The surface our binder covers is built mostly from helices. It has a hydrophobic floor of leucine, isoleucine, valine and phenylalanine, and a rim of charged side chains. It belongs to our target, a bacterial molecular chaperone of the TorD family.

Here is the target: MTLSLQSGTKKGIALAQLGQMLDYPGILANSSADFAECIHRLVVSVSAAYPPTSCGAAKHLAKFDAACKKLPIGEMEELYTRTFDLAALCSLYVTGYIFGDENFDRGTVMAKLSDRFRELGYDTAGELPDHLSVLLRFASWLDEEALNELVVLCLLEPVGEMTKQLNKDDNPYFYLLSAIQAVLKVDHPGV

And here is the starting design, a minibinder of 65 residues: MKRKVKVKLKRKKEEDGYKYFLLVEDDGEERLIEVSKNEFYIFVFNLLFPSKNDVDDYEFELEDI

Predicted complex (target, then binder):
Amino acid sequence: MTLSLQSGTKKGIALAQLGQMLDYPGILANSSADFAECIHRLVVSVSAAYPPTSCGAAKHLAKFDAACKKLPIGEMEELYTRTFDLAALCSLYVTGYIFGDENFDRGTVMAKLSDRFRELGYDTAGELPDHLSVLLRFASWLDEEALNELVVLCLLEPVGEMTKQLNKDDNPYFYLLSAIQAVLKVDHPGV
Amino acid sequence: MKRKVKVKLKRKKEEDGYKYFLLVEDDGEERLIEVSKNEFYIFVFNLLFPSKNDVDDYEFELEDI
């Protein structure tokens, strides 16, 4: 695996932008208006990189945007907590899908990830190192080969399971995860 | 220059999941080793996220069978 500190790939940059939107809404914005602007910028940026003719991410993000506009930021915060935190409908911790929750090998991998991010000076923003937002933001640090390996080995199947867990009526985060899945699948249609 | 051991990560789709393998090439000799899912992914994460203290004595490739 080769790290490139000079530039991210188009895919890595798009994934990092999507990963930032998986942070707690109160971290992303101080008001409902600021939160709506964050979503708008995400939609514009990702849709420019991946127009609807290239993958389904733009369609999913338009649904995310429309659903989130109906909710004050306080309700988005409550939805986030109900969806991803504590007794979560959907876990965002990737190694849990790979190793299971109570596993010594998971603990070893978590320590390794933490040490590597510290060595690189990569800021995990106070999250555990296998949180999907942390791994997606890291995607912009990777060259094409390393990114493809991270996507195929570590992200496609866990994100697929996350979308299955959230494929329920009216949860906006289903659309965000679906957009992430769509970008992950670019250049990997058979996976 | 250090001697490199080439390791390919291989997994084979089965009815209910995957079987996991390491294909190890050392000095022109290949050896296919079936490993557990956990062993496979420990190796994956060590290759994707190497520490500064690790010496990189191997090449890494992914191939689905």

The binder lays its first helix and the following loop across this floor, while its fourth strand rests beside target residues E149, V152 and L153. Each mutant is made from the best design so far, which we call the parent, and is compared with it. All structures and binding effects here are computed predictions, not measurements.

We begin with three binder substitutions, K37G, F45L and P50I. In the parent, K37 rests on target I98, F45 sits among I98, F99, V109, L113 and C154, and P50 grazes M1 and R116. The combination is predicted to diminish binding, so we keep the starting design. The mutant cannot be placed reliably on the target. Leucine may fill the floor less well than phenylalanine, and glycine may loosen the helix, but we cannot separate these effects.

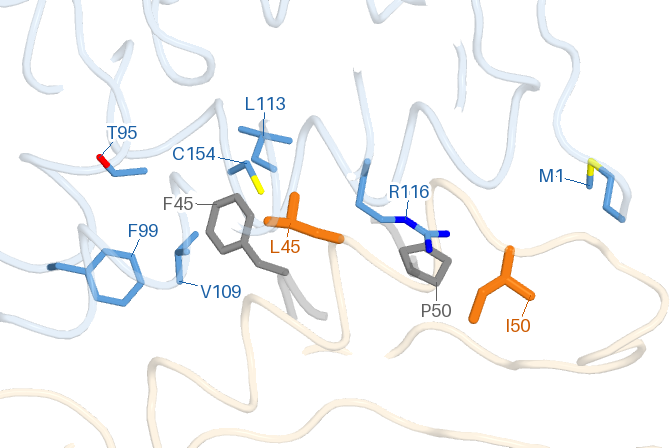
F45L and P50I are shown near target F99, V109, L113 and R116, with old side chains gray, new ones orange and target residues blue. Each close-up shows one of several predicted models, with close polar atoms joined by dashes; the text goes by what most predictions agree on, which may be fewer bonds.

Now take K37E with F49L. K37 again starts on target I98, while F49, in the loop, nestles against L113, R116, F117, F138 and L150. This pair is predicted to be damaging, and we drop it. No dependable complex emerges, so the reversed charge and the lost ring both remain suspects.

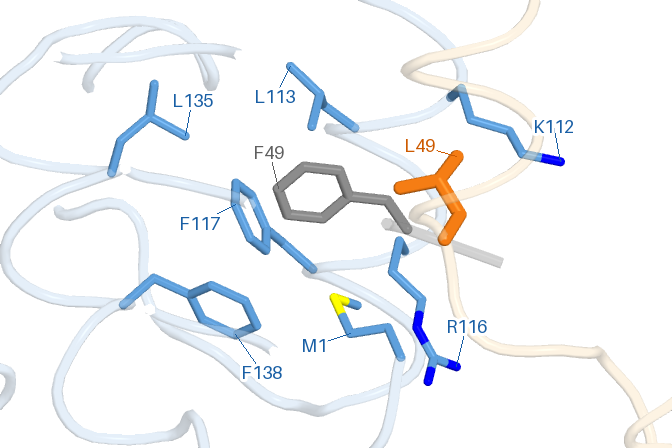
F49L is overlaid on the parent's pose, near target L113, R116, F117 and F138.

Over on the fourth strand, L62F replaces a leucine that lies against target V152 and L153. It is predicted to boost binding, and F62 joins the parent. The ring meets the same residues, and binder N46 gains contact with target K112. A broader, flatter side chain probably covers this hydrophobic patch better.

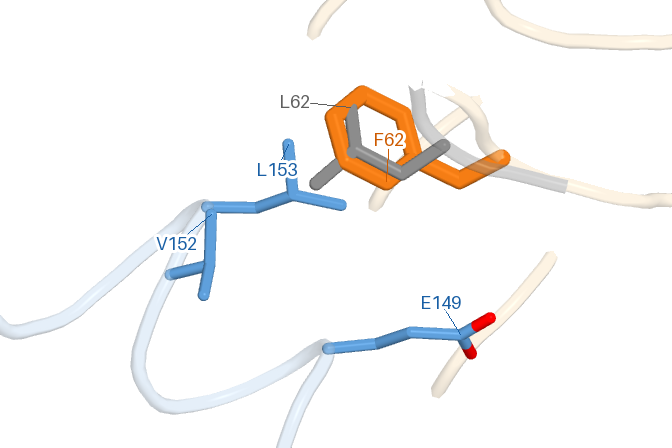
L62F is shown beside target E149, V152 and L153.

What about F62W, which enlarges the ring lying on target V152 and L153? It is predicted to be tolerated, with about the same binding, so F62 stays. Tryptophan also reaches target E149, but the extra surface apparently adds little.

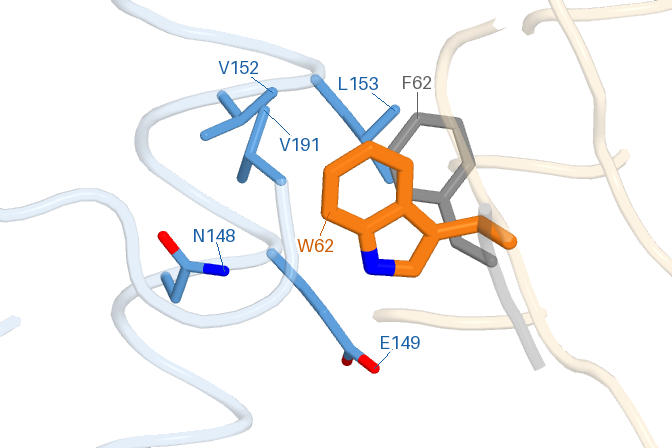
F62W is shown with target N148, E149, V152 and L153.

Back in the loop, S51T adds a methyl group to a serine that only brushes target K112. The substitution is predicted to be advantageous, and we carry it forward. T51 lies against target D115, R116 and E119, while binder P50 settles onto R116 and binder I42 onto F99. The branched side chain may steady the loop against the rim.

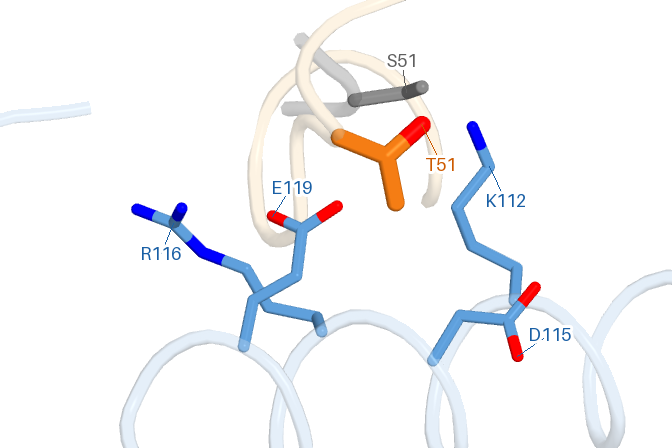
S51T is shown near target K112, D115, R116 and E119.

With F62Y, we add a hydroxyl to the ring over target V152 and L153. Predicted binding is essentially unchanged, and the parent keeps phenylalanine. Tyrosine touches E149 and L153; meanwhile binder F40 leaves L153, and binder T51 leaves D115 and E119. All three aromatics fare alike, which suggests that having a ring matters more than which ring it is.

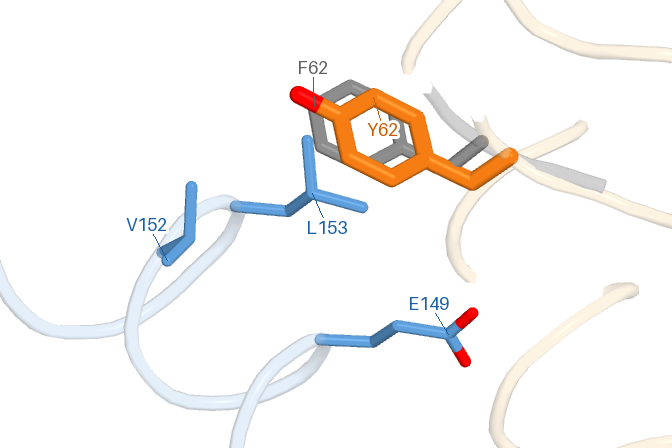
F62Y is shown alongside target E149, V152 and L153.

T51E puts a negative charge where threonine meets target D115, R116 and E119. This is predicted to diminish binding, so T51 remains. The glutamate forms a salt bridge with target K112, but binder D54 loses its own bridge to that lysine. Packing also goes between binder F49 and target L150, and between binder P50 and target R116. We seem to have traded one bridge for another and disturbed the loop, perhaps because the nearby target acids repel glutamate.

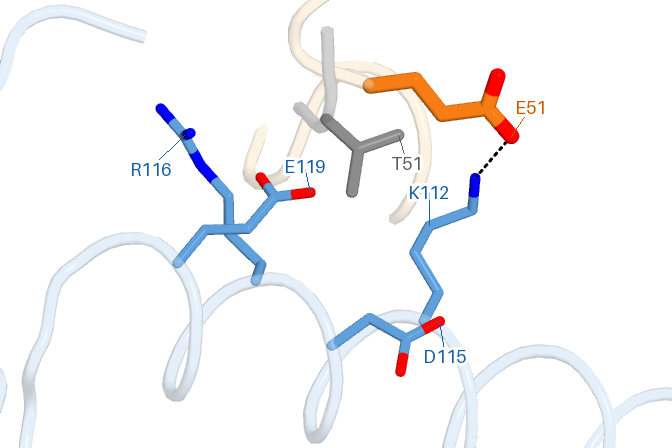
T51E is shown among target K112, D115, R116 and E119.

Next come F45P and F62V together. F45 is surrounded by target T95, I98, F99, V109, L113 and C154, and F62 covers V152 and L153. The mutant is predicted to be severely damaging and is set aside. The binder shifts: P45 touches V109, K112 and L113 and makes a backbone hydrogen bond to R116, while V62 finds no lasting partner. Losing both rings probably strips away much of the packing, and proline may also distort the helix.

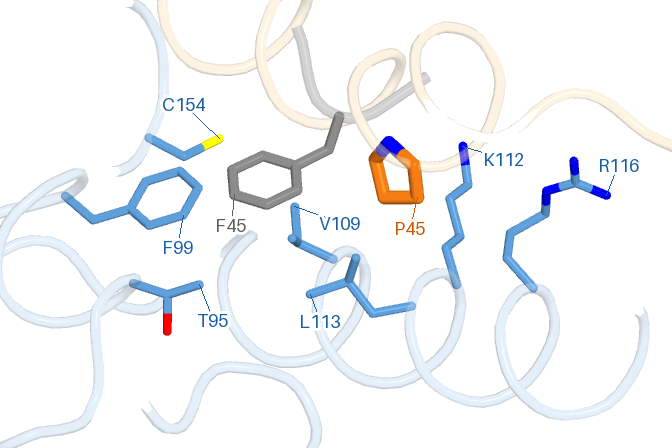
F45P is shown with target F99, V109, K112, L113 and R116.

Consider two neighbours in the helix, Y41Q and I42V. Y41 leans on target I98 and F99 and hydrogen bonds to the backbone of L153, while I42 contacts F99 and D105. Together they are predicted to boost binding, and both enter the parent. The smaller side chains keep all those partners. Elsewhere, binder K37 gains a salt bridge with target E157, N38 a hydrogen bond to N103, and F62 contact with E149, although binder F40, P50 and T51 lose some packing. Less bulk may let the helix seat better, but neither substitution can claim the credit alone.

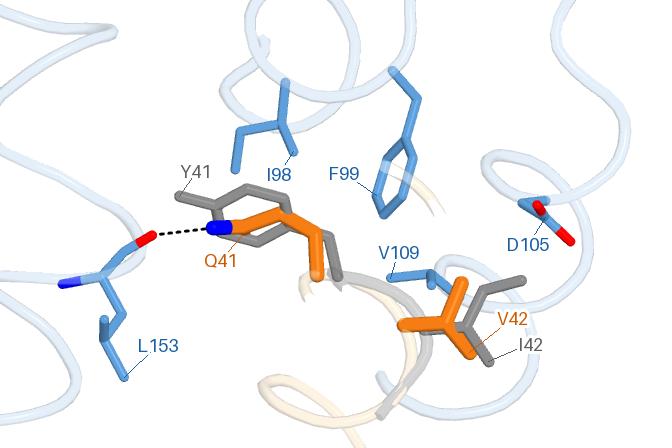
Y41Q and I42V are shown near target I98, F99, D105 and L153.

Now we pair P50A with F62L. The backbone of P50 hydrogen bonds to target R116, and F62 lies on E149 and L153. The pair is predicted to diminish binding sharply, leaving the parent in place. There is no trustworthy complex to inspect. Leucine undoes an earlier gain, but the starting design docks with leucine there, so losing the stiffness of proline may contribute too.

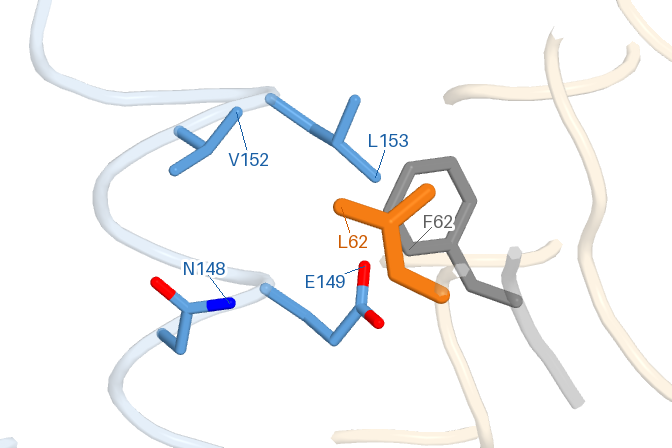
F62L is shown beside target E149, V152 and L153.

Another mutant combines N38M, P50D and D64M. N38 touches target F99 and hydrogen bonds to N103 and D105, P50 has its backbone bond to R116, and D64, on the fourth strand, has no regular partner. These are predicted to be very damaging, and none is kept. The binder's position becomes uncertain. Methionine cannot reproduce the hydrogen bonds of asparagine, and the loop again loses its proline; either could matter.

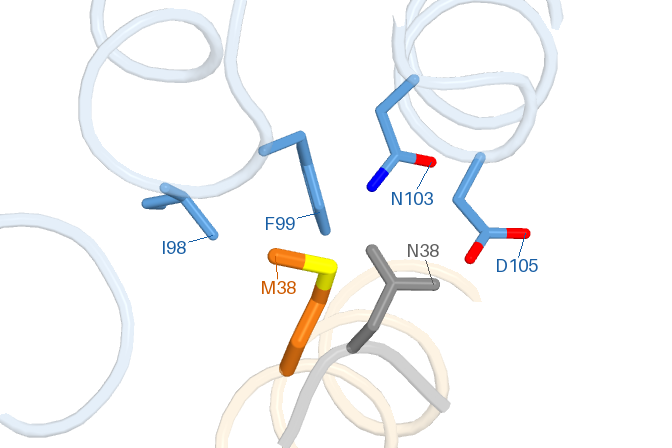
N38M is shown with target I98, F99, N103 and D105.

Let us turn to L23H, K52E and N53K. L23, on the second strand, and N53, in the second helix, make no persistent contact with the target, and K52 just skims E119. The trio is predicted to be advantageous and becomes the parent. E52 rests against target E119 and hydrogen bonds to it through its own backbone, although this brings two negative charges close. H23 and K53 still lack steady partners. The contacts do not readily explain the gain.

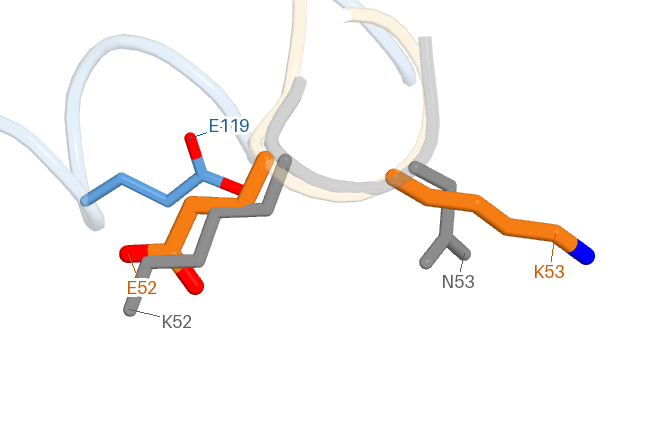
K52E and N53K are shown with target E119.

Then we have K37A, L48F and F49Q. K37 bridges to target E157, L48 lies on E149 and L150, and F49 occupies its pocket around L113, F117 and F138. This set is predicted to diminish binding greatly, so the parent stands. No convincing placement is found. Plausible causes include a polar amide in a hydrophobic pocket, a lost salt bridge and crowding at position 48.

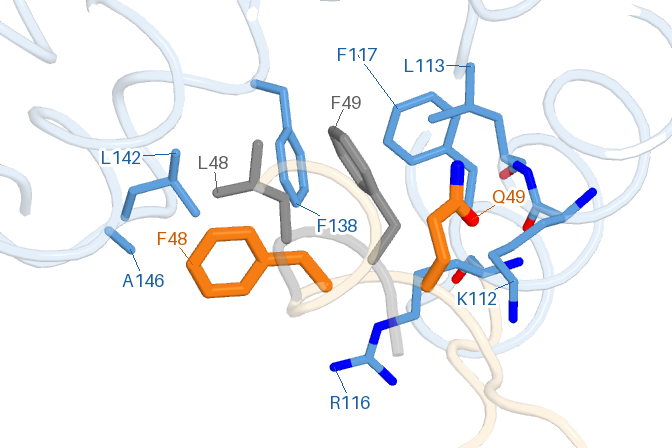
F49Q and L48F are overlaid on the parent's pose, near target L113, F117, F138 and A146.

What happens with Q41D, F45Y and F62M? Q41 contacts target I98 and F99 and bonds to the L153 backbone, F45 fills the central floor, and F62 covers E149 and L153. The result is predicted to be highly damaging, and we discard it. D41 keeps its packing but loses the hydrogen bond, M62 retains only L153, and Y45 has the same neighbours as before. Burying a charge or a hydroxyl may be costly even when the contacts look similar.

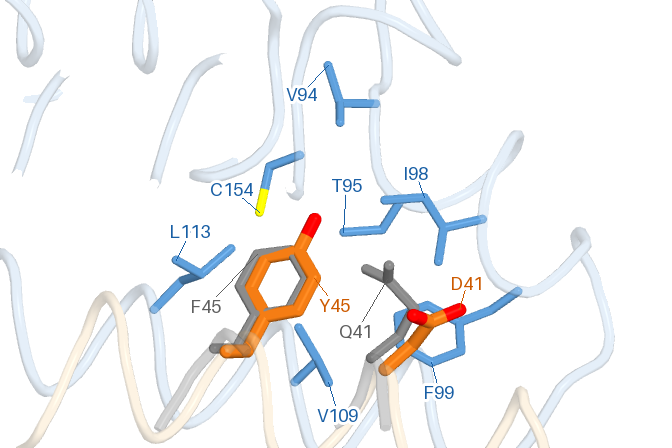
F45Y and Q41D are shown among target T95, I98, F99, V109 and C154.

Now consider V42A, F45Y and F49Y. V42 touches target F99 and D105, while F45 and F49 sit in adjoining hydrophobic pockets that share L113. These substitutions are predicted to diminish binding steeply, and the parent is retained. The complex cannot be modelled with confidence. The pockets may have no place for hydroxyls, and alanine offers less packing, though none of these changes is tested alone.

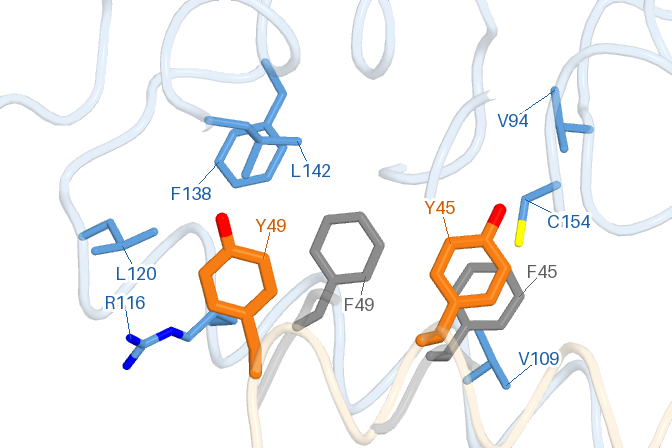
F45Y and F49Y are shown near target V109, R116, F138 and C154.

The best design, then, carries L23H, Y41Q, I42V, S51T, K52E, N53K and L62F. It is predicted to bind far better than the start, with a confidently modelled interface.

Here is its sequence: MKRKVKVKLKRKKEEDGYKYFLHVEDDGEERLIEVSKNEFQVFVFNLLFPTEKDVDDYEFEFEDI

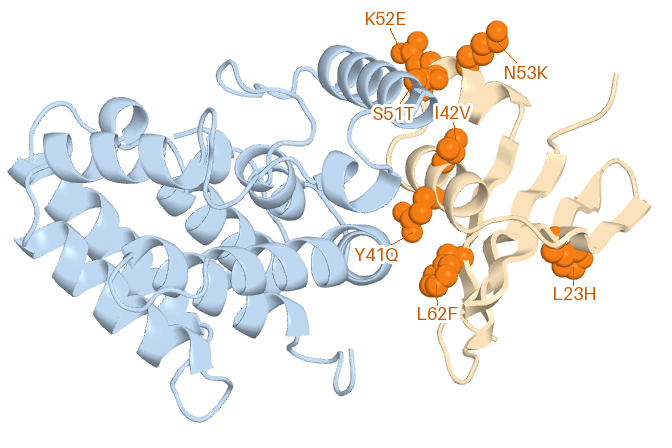
The whole final complex is shown with the target pale blue, the binder pale orange and the side chains that differ from the start as orange spheres.

So what does this target want? The predictions favor phenylalanines at binder positions 45 and 49 to fill the hydrophobic floor, supported by V44 and L48, and an aromatic ring at 62 over target L153. They favor the compact pair Q41 and V42 against target F99, with Q41 keeping the hydrogen bond to the L153 backbone. Around the rim, the best model pairs binder K37 with target E157, N38 with N103 and D105, and both N46 and D54 with K112. It keeps proline at 50, and threonine at 51 is preferred to serine or glutamate.

The predictions argue against smaller or more polar side chains at 45 and 49, proline within the helix, an acid at 41 and replacing P50. Those warnings all come from combined substitutions, so hold them more loosely than the lessons at 51 and 62.